Interviewer: The target is a DUF4864 domain-containing protein from Rhodobacterales: MQFLSLFAAAALGIGALTLPGPALAEISAEMRVALQGAMLSYVDSVLVDGAYTYLDPTADEMRTVYPANVHPMIVTVGDDYFVCSEMVTETGEQVTADFLVREVEGEWTVVQALLNDRASLETAMSKDM

The starting design is a 74-residue minibinder: SKEEVKRELRKRFKKYGGKYQRMESPVMEALEMTDTPLKVVEAVYEVAKAMGKGEKGRNFRKDLERLIEEIERQ

Predicted starting complex, target first:
Amino acid sequence: MQFLSLFAAAALGIGALTLPGPALAEISAEMRVALQGAMLSYVDSVLVDGAYTYLDPTADEMRTVYPANVHPMIVTVGDDYFVCSEMVTETGEQVTADFLVREVEGEWTVVQALLNDRASLETAMSKDM
Amino acid sequence: SKEEVKRELRKRFKKYGGKYQRMESPVMEALEMTDTPLKVVEAVYEVAKAMGKGEKGRNFRKDLERLIEEIERQ
């Protein structure tokens, strides 16, 4: 897995595809570690008894999910980085979890979390093209 | 020495497990694409500073410091 994650839906392509190309080529190895590490650190810091609770924009109710063993994908919207991942419910349903990561006072920091809202990210990406 | 750095980091991710081991996949991918594995290990160290305040976290960070020093001597 070089510049692309396993995700195809919000994915950036290799070769002749119409996906954003230059942003993928600009993310260095150490930057990828920093961004994905910031996401992992954030998730660790907000778990309560191993669970993450969020207000679900589709269900309009609080929902509870757990970290999943997922290869995160990094995408860009303008100059902003999102680390795209998934979590799971108690029944094994996958829920998208996309994290806006910014450099805050010299440290890569999650400043927004989009749970079960991949559609908003995909819309923003399409407008940025 | 890229392969040696990968081996040494895998040992440490396995040794400390849990949340530290979740870093393994992205870090191995980063090591495959880099010409400067020391910078990747340093990036792992910076992430580790934000993780875990307990004894396990301190030991993981110290272990990484030793690895960095060993690489720098080479």

Where do they meet?

Designer: The binder's second and third helices lie against a helical stretch of the target from Ala29 to Asp44, also reaching target Pro67 and His71. All structures and binding changes here are computed predictions, not laboratory measurements.

Interviewer: The start is our first working design, the one to beat. What is the net effect of M23S with A43P?

Designer: A large predicted loss, with no reliable bound arrangement. Binder Met23 originally rests on target Leu40, and binder Ala43 on target Glu30 and Val33. Serine gives up hydrophobic surface and proline tends to break helices, so either could be responsible.

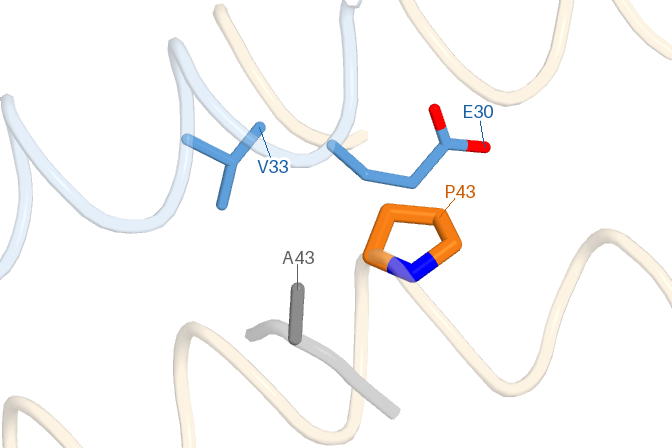
A43P is shown beside target Glu30 and Val33, with the old side chain gray, the new one orange and target residues blue. These views use one predicted model apiece and draw its polar contacts as dashes; only those that persist from model to model count as bonds in the text.

Interviewer: Would you keep or drop M51L?

Designer: Either way, predicted binding barely shifts, so methionine stays. Leucine remains against target Ser41 and trades Leu40 for Asp44, suggesting some tolerance here.

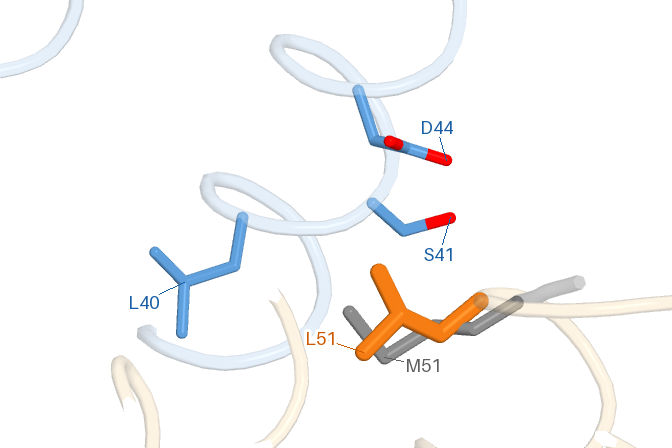
M51L is shown with target Leu40, Ser41 and Asp44.

Interviewer: True or false: R22K with M51L outperforms the working design.

Designer: False, they are predicted to tie, and the pair is set aside. Binder Arg22 contacts target Leu40 and Pro67, whereas lysine keeps the charge but meets only Leu40. Binder Leu51 retains just target Ser41.

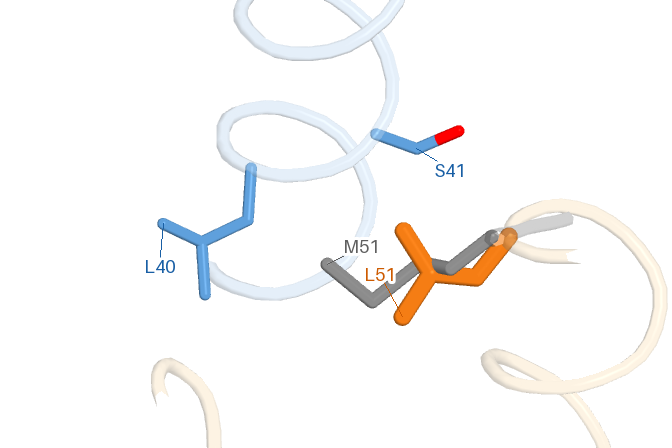
M51L is shown near target Leu40 and Ser41.

Interviewer: What do E29W and V40N do to binding?

Designer: They bring a large predicted loss, leaving the binder's placement uncertain. Binder Glu29 only grazes target Arg32, as binder Val40 does target Ala29 and Val33, so lost contacts explain little. Tryptophan's bulk or asparagine's poor fit in helices might matter.

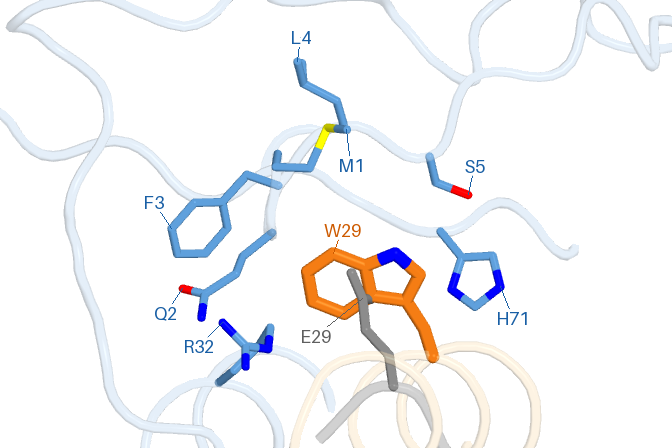
E29W is shown with target residues including Arg32 and His71.

Interviewer: Keep or drop M23G?

Designer: Drop it; predicted binding suffers badly, and no dependable complex emerges. Glycine removes the side chain that meets target Leu40 and makes the backbone more flexible. This position probably needs a side chain for packing, helix stability or both.

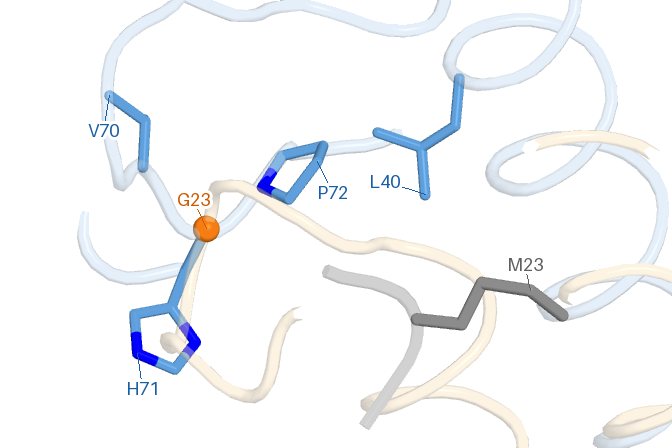
The M23G mutant is laid onto the earlier design's pose, near target Leu40, Val70, His71 and Pro72.

Interviewer: True or false: A30V with M33Q beats the working design.

Designer: False, it is predicted to fall far short. Binder Ala30 sits against target Ala29, and valine also reaches Arg32 and Val33. Binder Gln33 replaces methionine's packing against target Ala29 and Arg32 with a hydrogen bond to Arg32. Meanwhile binder Pro26 loses target Gln36, so the helix may be nudged out of place.

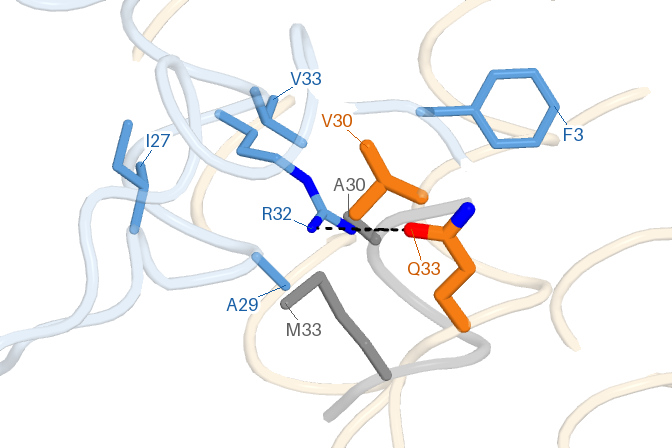
A30V and M33Q are shown with target residues including Ala29, Arg32 and Val33.

Interviewer: What is the net effect of V47S?

Designer: A predicted loss. Binder Val47 nestles against target Val33 and Gly37, while serine only brushes those and Ala34. Glycine leaves a hollow on a helix surface, which valine probably fills better than small, polar serine.

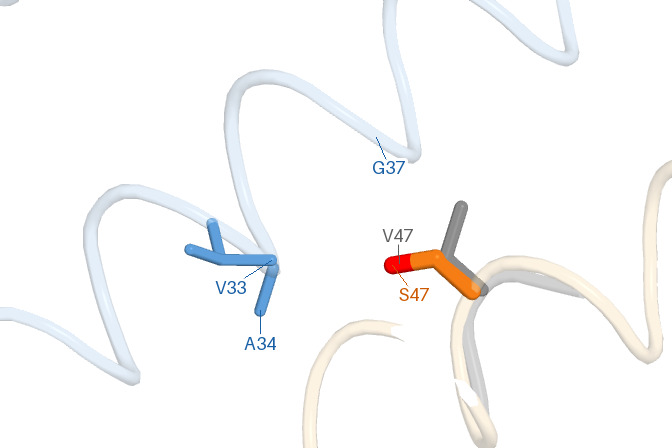
V47S is shown with target Val33, Ala34 and Gly37.

Interviewer: Would you keep V47Y?

Designer: Drop it; modelled binding weakens. Tyrosine keeps target Gly37 but loses Val33. Binder Met23 gains target Val33 and Gly37, and binder Met51 gains target Asp44. However, binder Lys19 stops packing against Asp44, and binder Ser25 loses its hydrogen bond to target His71. The ring seems too large to fit without rearranging the interface.

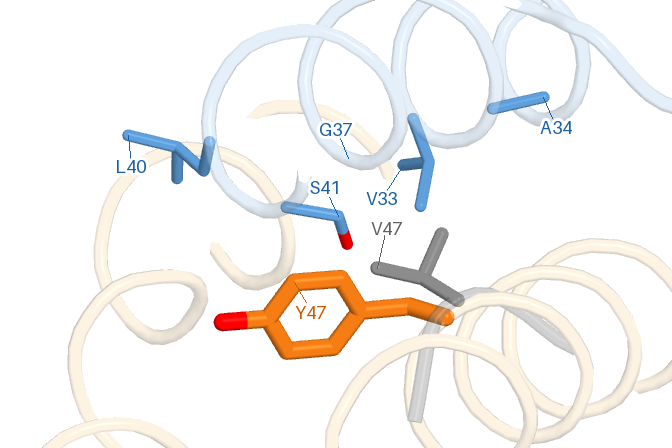
V47Y is shown with target Val33, Ala34, Gly37, Leu40 and Ser41.

Interviewer: True or false: R22K alone outperforms the working design.

Designer: True, it is predicted to bind better, and it becomes the working design. Lysine holds on to target Leu40 and lets go of Pro67. The contacts explain neither the gain nor its absence alongside M51L.

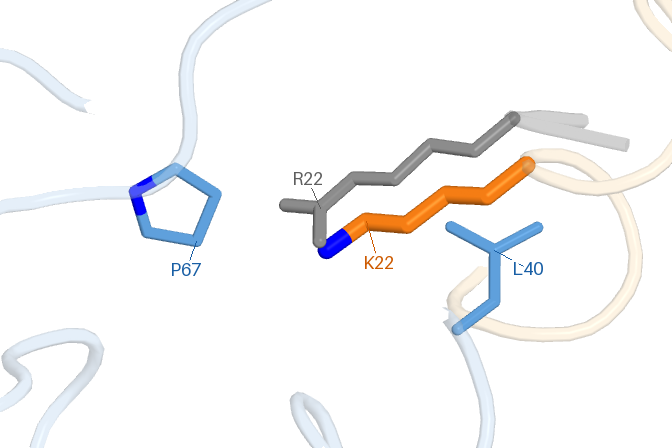
R22K is shown with target Leu40 and Pro67.

Interviewer: What is the net effect of adding V44M and V47Y?

Designer: A loss in expected binding. Binder position 44 only skims target Val33 with either side chain, and binder Tyr47 again gives up Val33. Binder Met23 picks up target Val33 and Gly37. Binder Lys19 loses its packing and salt bridge with target Asp44, while binder Lys22 leaves target Leu40 to pair with Asp44. This resembles the disturbance from tyrosine alone.

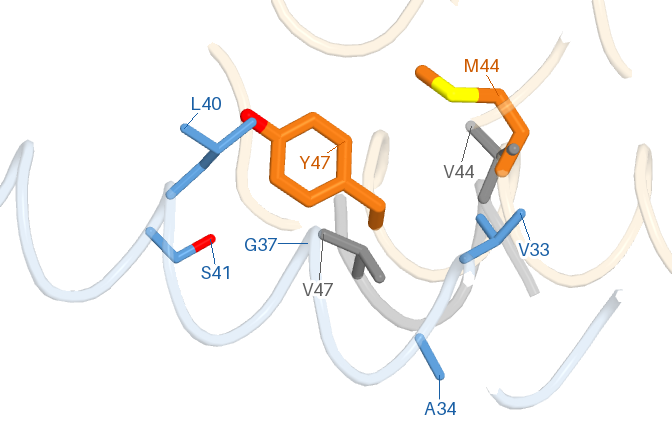
V47Y and V44M are shown with target residues including Val33, Gly37 and Leu40.

Interviewer: Keep or drop A30F with V44W?

Designer: Drop it; predicted binding falls steeply, and the mutant has no convincing docked position. Binder Ala30 lies against target Ala29, and binder Val44 hardly reaches target Val33. Large rings could crowd the interface or the binder's own core.

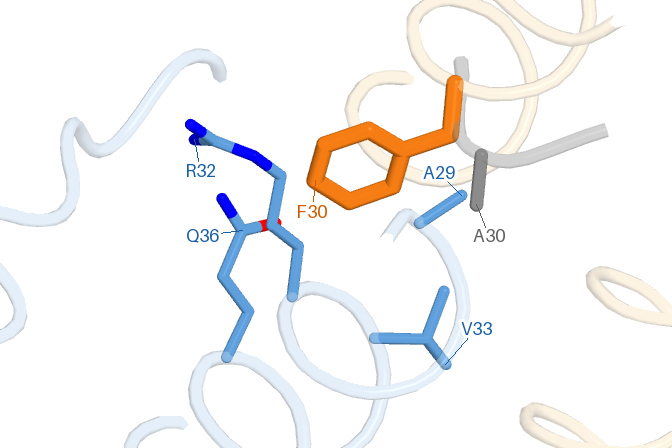
A30F is shown with target Ala29, Arg32, Val33 and Gln36.

Interviewer: True or false: M23F with K39R does better.

Designer: False, it is predicted to underperform. Binder Met23 only brushes target Leu40 in the working design, while phenylalanine presses against Val33, Gly37 and Leu40. Binder Arg39 adds a salt bridge to the existing contact with target Glu30. But binder Lys22 loses target Leu40, and binder Met51 loses target Ser41, so the local gains may cost fit elsewhere.

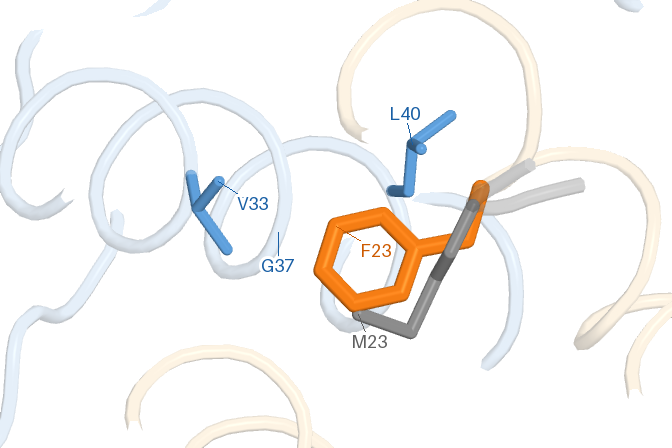
M23F is shown with target Val33, Gly37 and Leu40.

Interviewer: What is the net effect of A50T?

Designer: Essentially none is predicted, so alanine stays. Binder Ala50 scarcely meets target Ser41 and Glu107. Threonine hydrogen-bonds to Ser41, including through the backbone, and leans on Glu107. Those bonds may merely replace ones made with water.

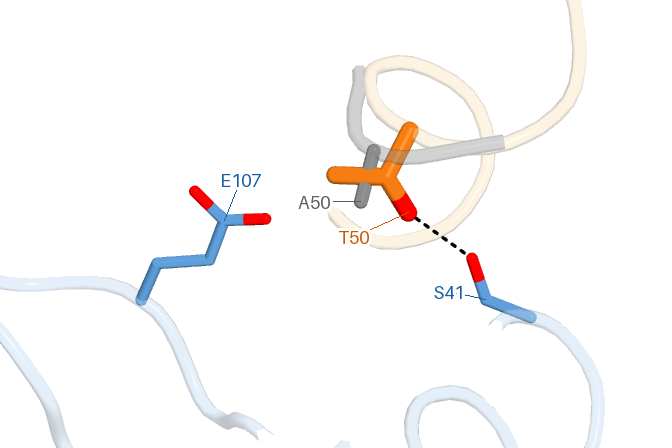
A50T is shown with target Ser41 and Glu107.

Interviewer: Would you keep M33F with A43E?

Designer: Drop it; the predicted loss is large. Binder Phe33 finds no lasting contact, where methionine covers target Ala29 and Arg32. Binder Glu43 keeps alanine's partners, target Glu30 and Val33, and adds Ala34, but puts a negative charge beside Glu30. Lost packing and repulsion are both plausible.

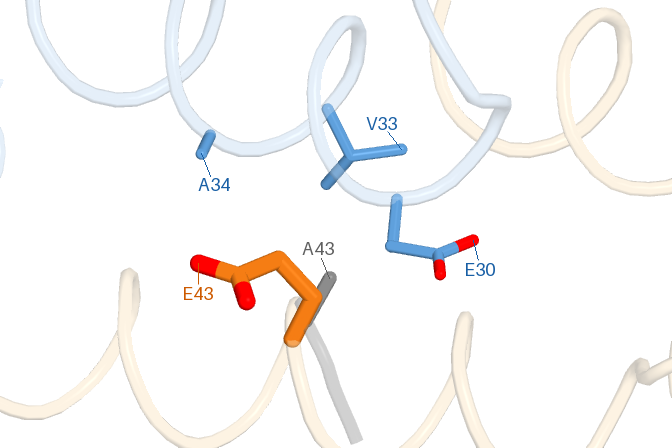
A43E is shown with target Glu30, Val33 and Ala34.

Interviewer: True or false: A30M outperforms the working design.

Designer: False, it is predicted to do far worse, with no trustworthy placement. Alanine's methyl group fits against target Ala29, apparently with little room to spare. That agrees with the paired mutants carrying valine or phenylalanine here.

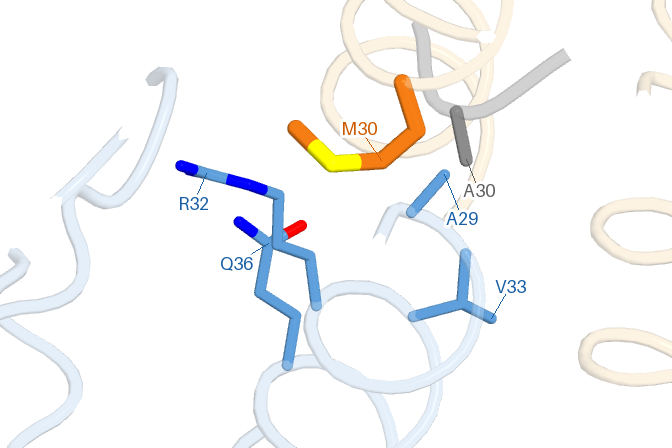
A30M is shown with target Ala29, Arg32, Val33 and Gln36.

Interviewer: What is the net effect of M23L with P26I?

Designer: A predicted gain, and both edits are kept. Binder Ile26 retains proline's contact with target Gln36 and adds Leu40 and Pro72. Binder Leu23 lightly touches target Gly37 and Leu40, while binder Lys22 leaves Leu40. Isoleucine plausibly covers more hydrophobic surface, and removing proline may steady the helix, but neither edit is tested alone.

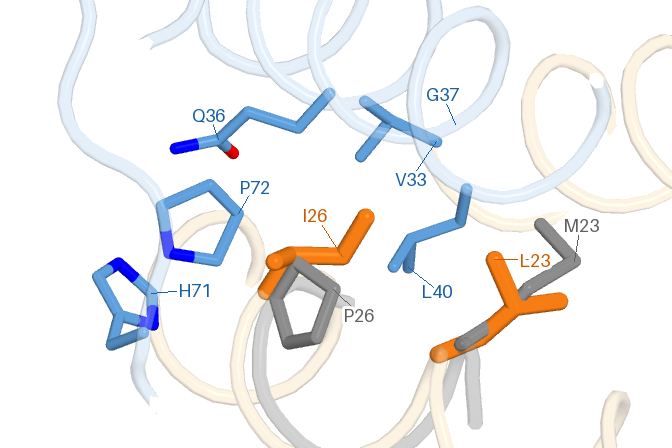
P26I and M23L are shown with target residues including Gln36, Gly37, Leu40 and Pro72.

Interviewer: Which design is best overall?

Designer: The one carrying R22K, M23L and P26I, which has a confidently modelled interface and is predicted to bind far better than the start: SKEEVKRELRKRFKKYGGKYQKLESIVMEALEMTDTPLKVVEAVYEVAKAMGKGEKGRNFRKDLERLIEEIERQ

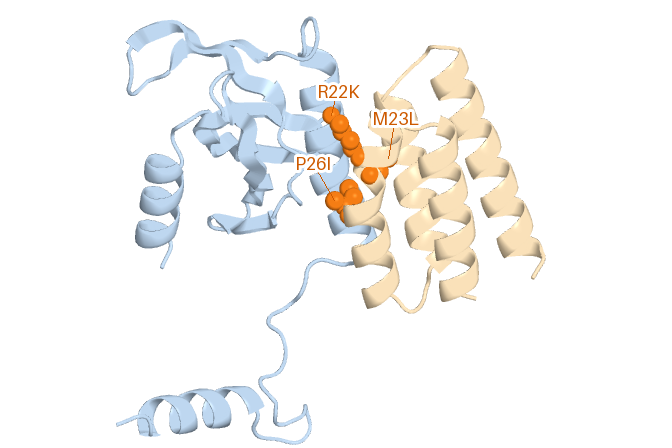
The final complex is shown with the target pale blue, the binder pale orange and side chains that differ from the start as orange spheres.

Interviewer: What does this target want from a binder?

Designer: The predictions favor closely fitted hydrophobic side chains along its helix. That means binder Ile26 against target Gln36, Leu40 and Pro72, binder Val47 against target Val33 and Gly37, and binder Met33 over target Ala29 and Arg32. They favor alanine at binder positions 30 and 43, leucine or methionine at 23, and lysine at 22.

Around that patch, binder Lys19 forms a salt bridge with target Asp44, binder Ser25 and Glu29 hydrogen-bond to target His71, and binder Lys39 rests on target Glu30. Binder positions 50 and 51, beside target Ser41, appear to tolerate modest changes.

The predictions discourage bulk at binder position 30, glycine at 23, and serine or tyrosine at 47. Proline or glutamate at 43 is also suspect, though only from paired edits. Extra contacts alone do not ensure better predicted binding, especially when existing ones are displaced.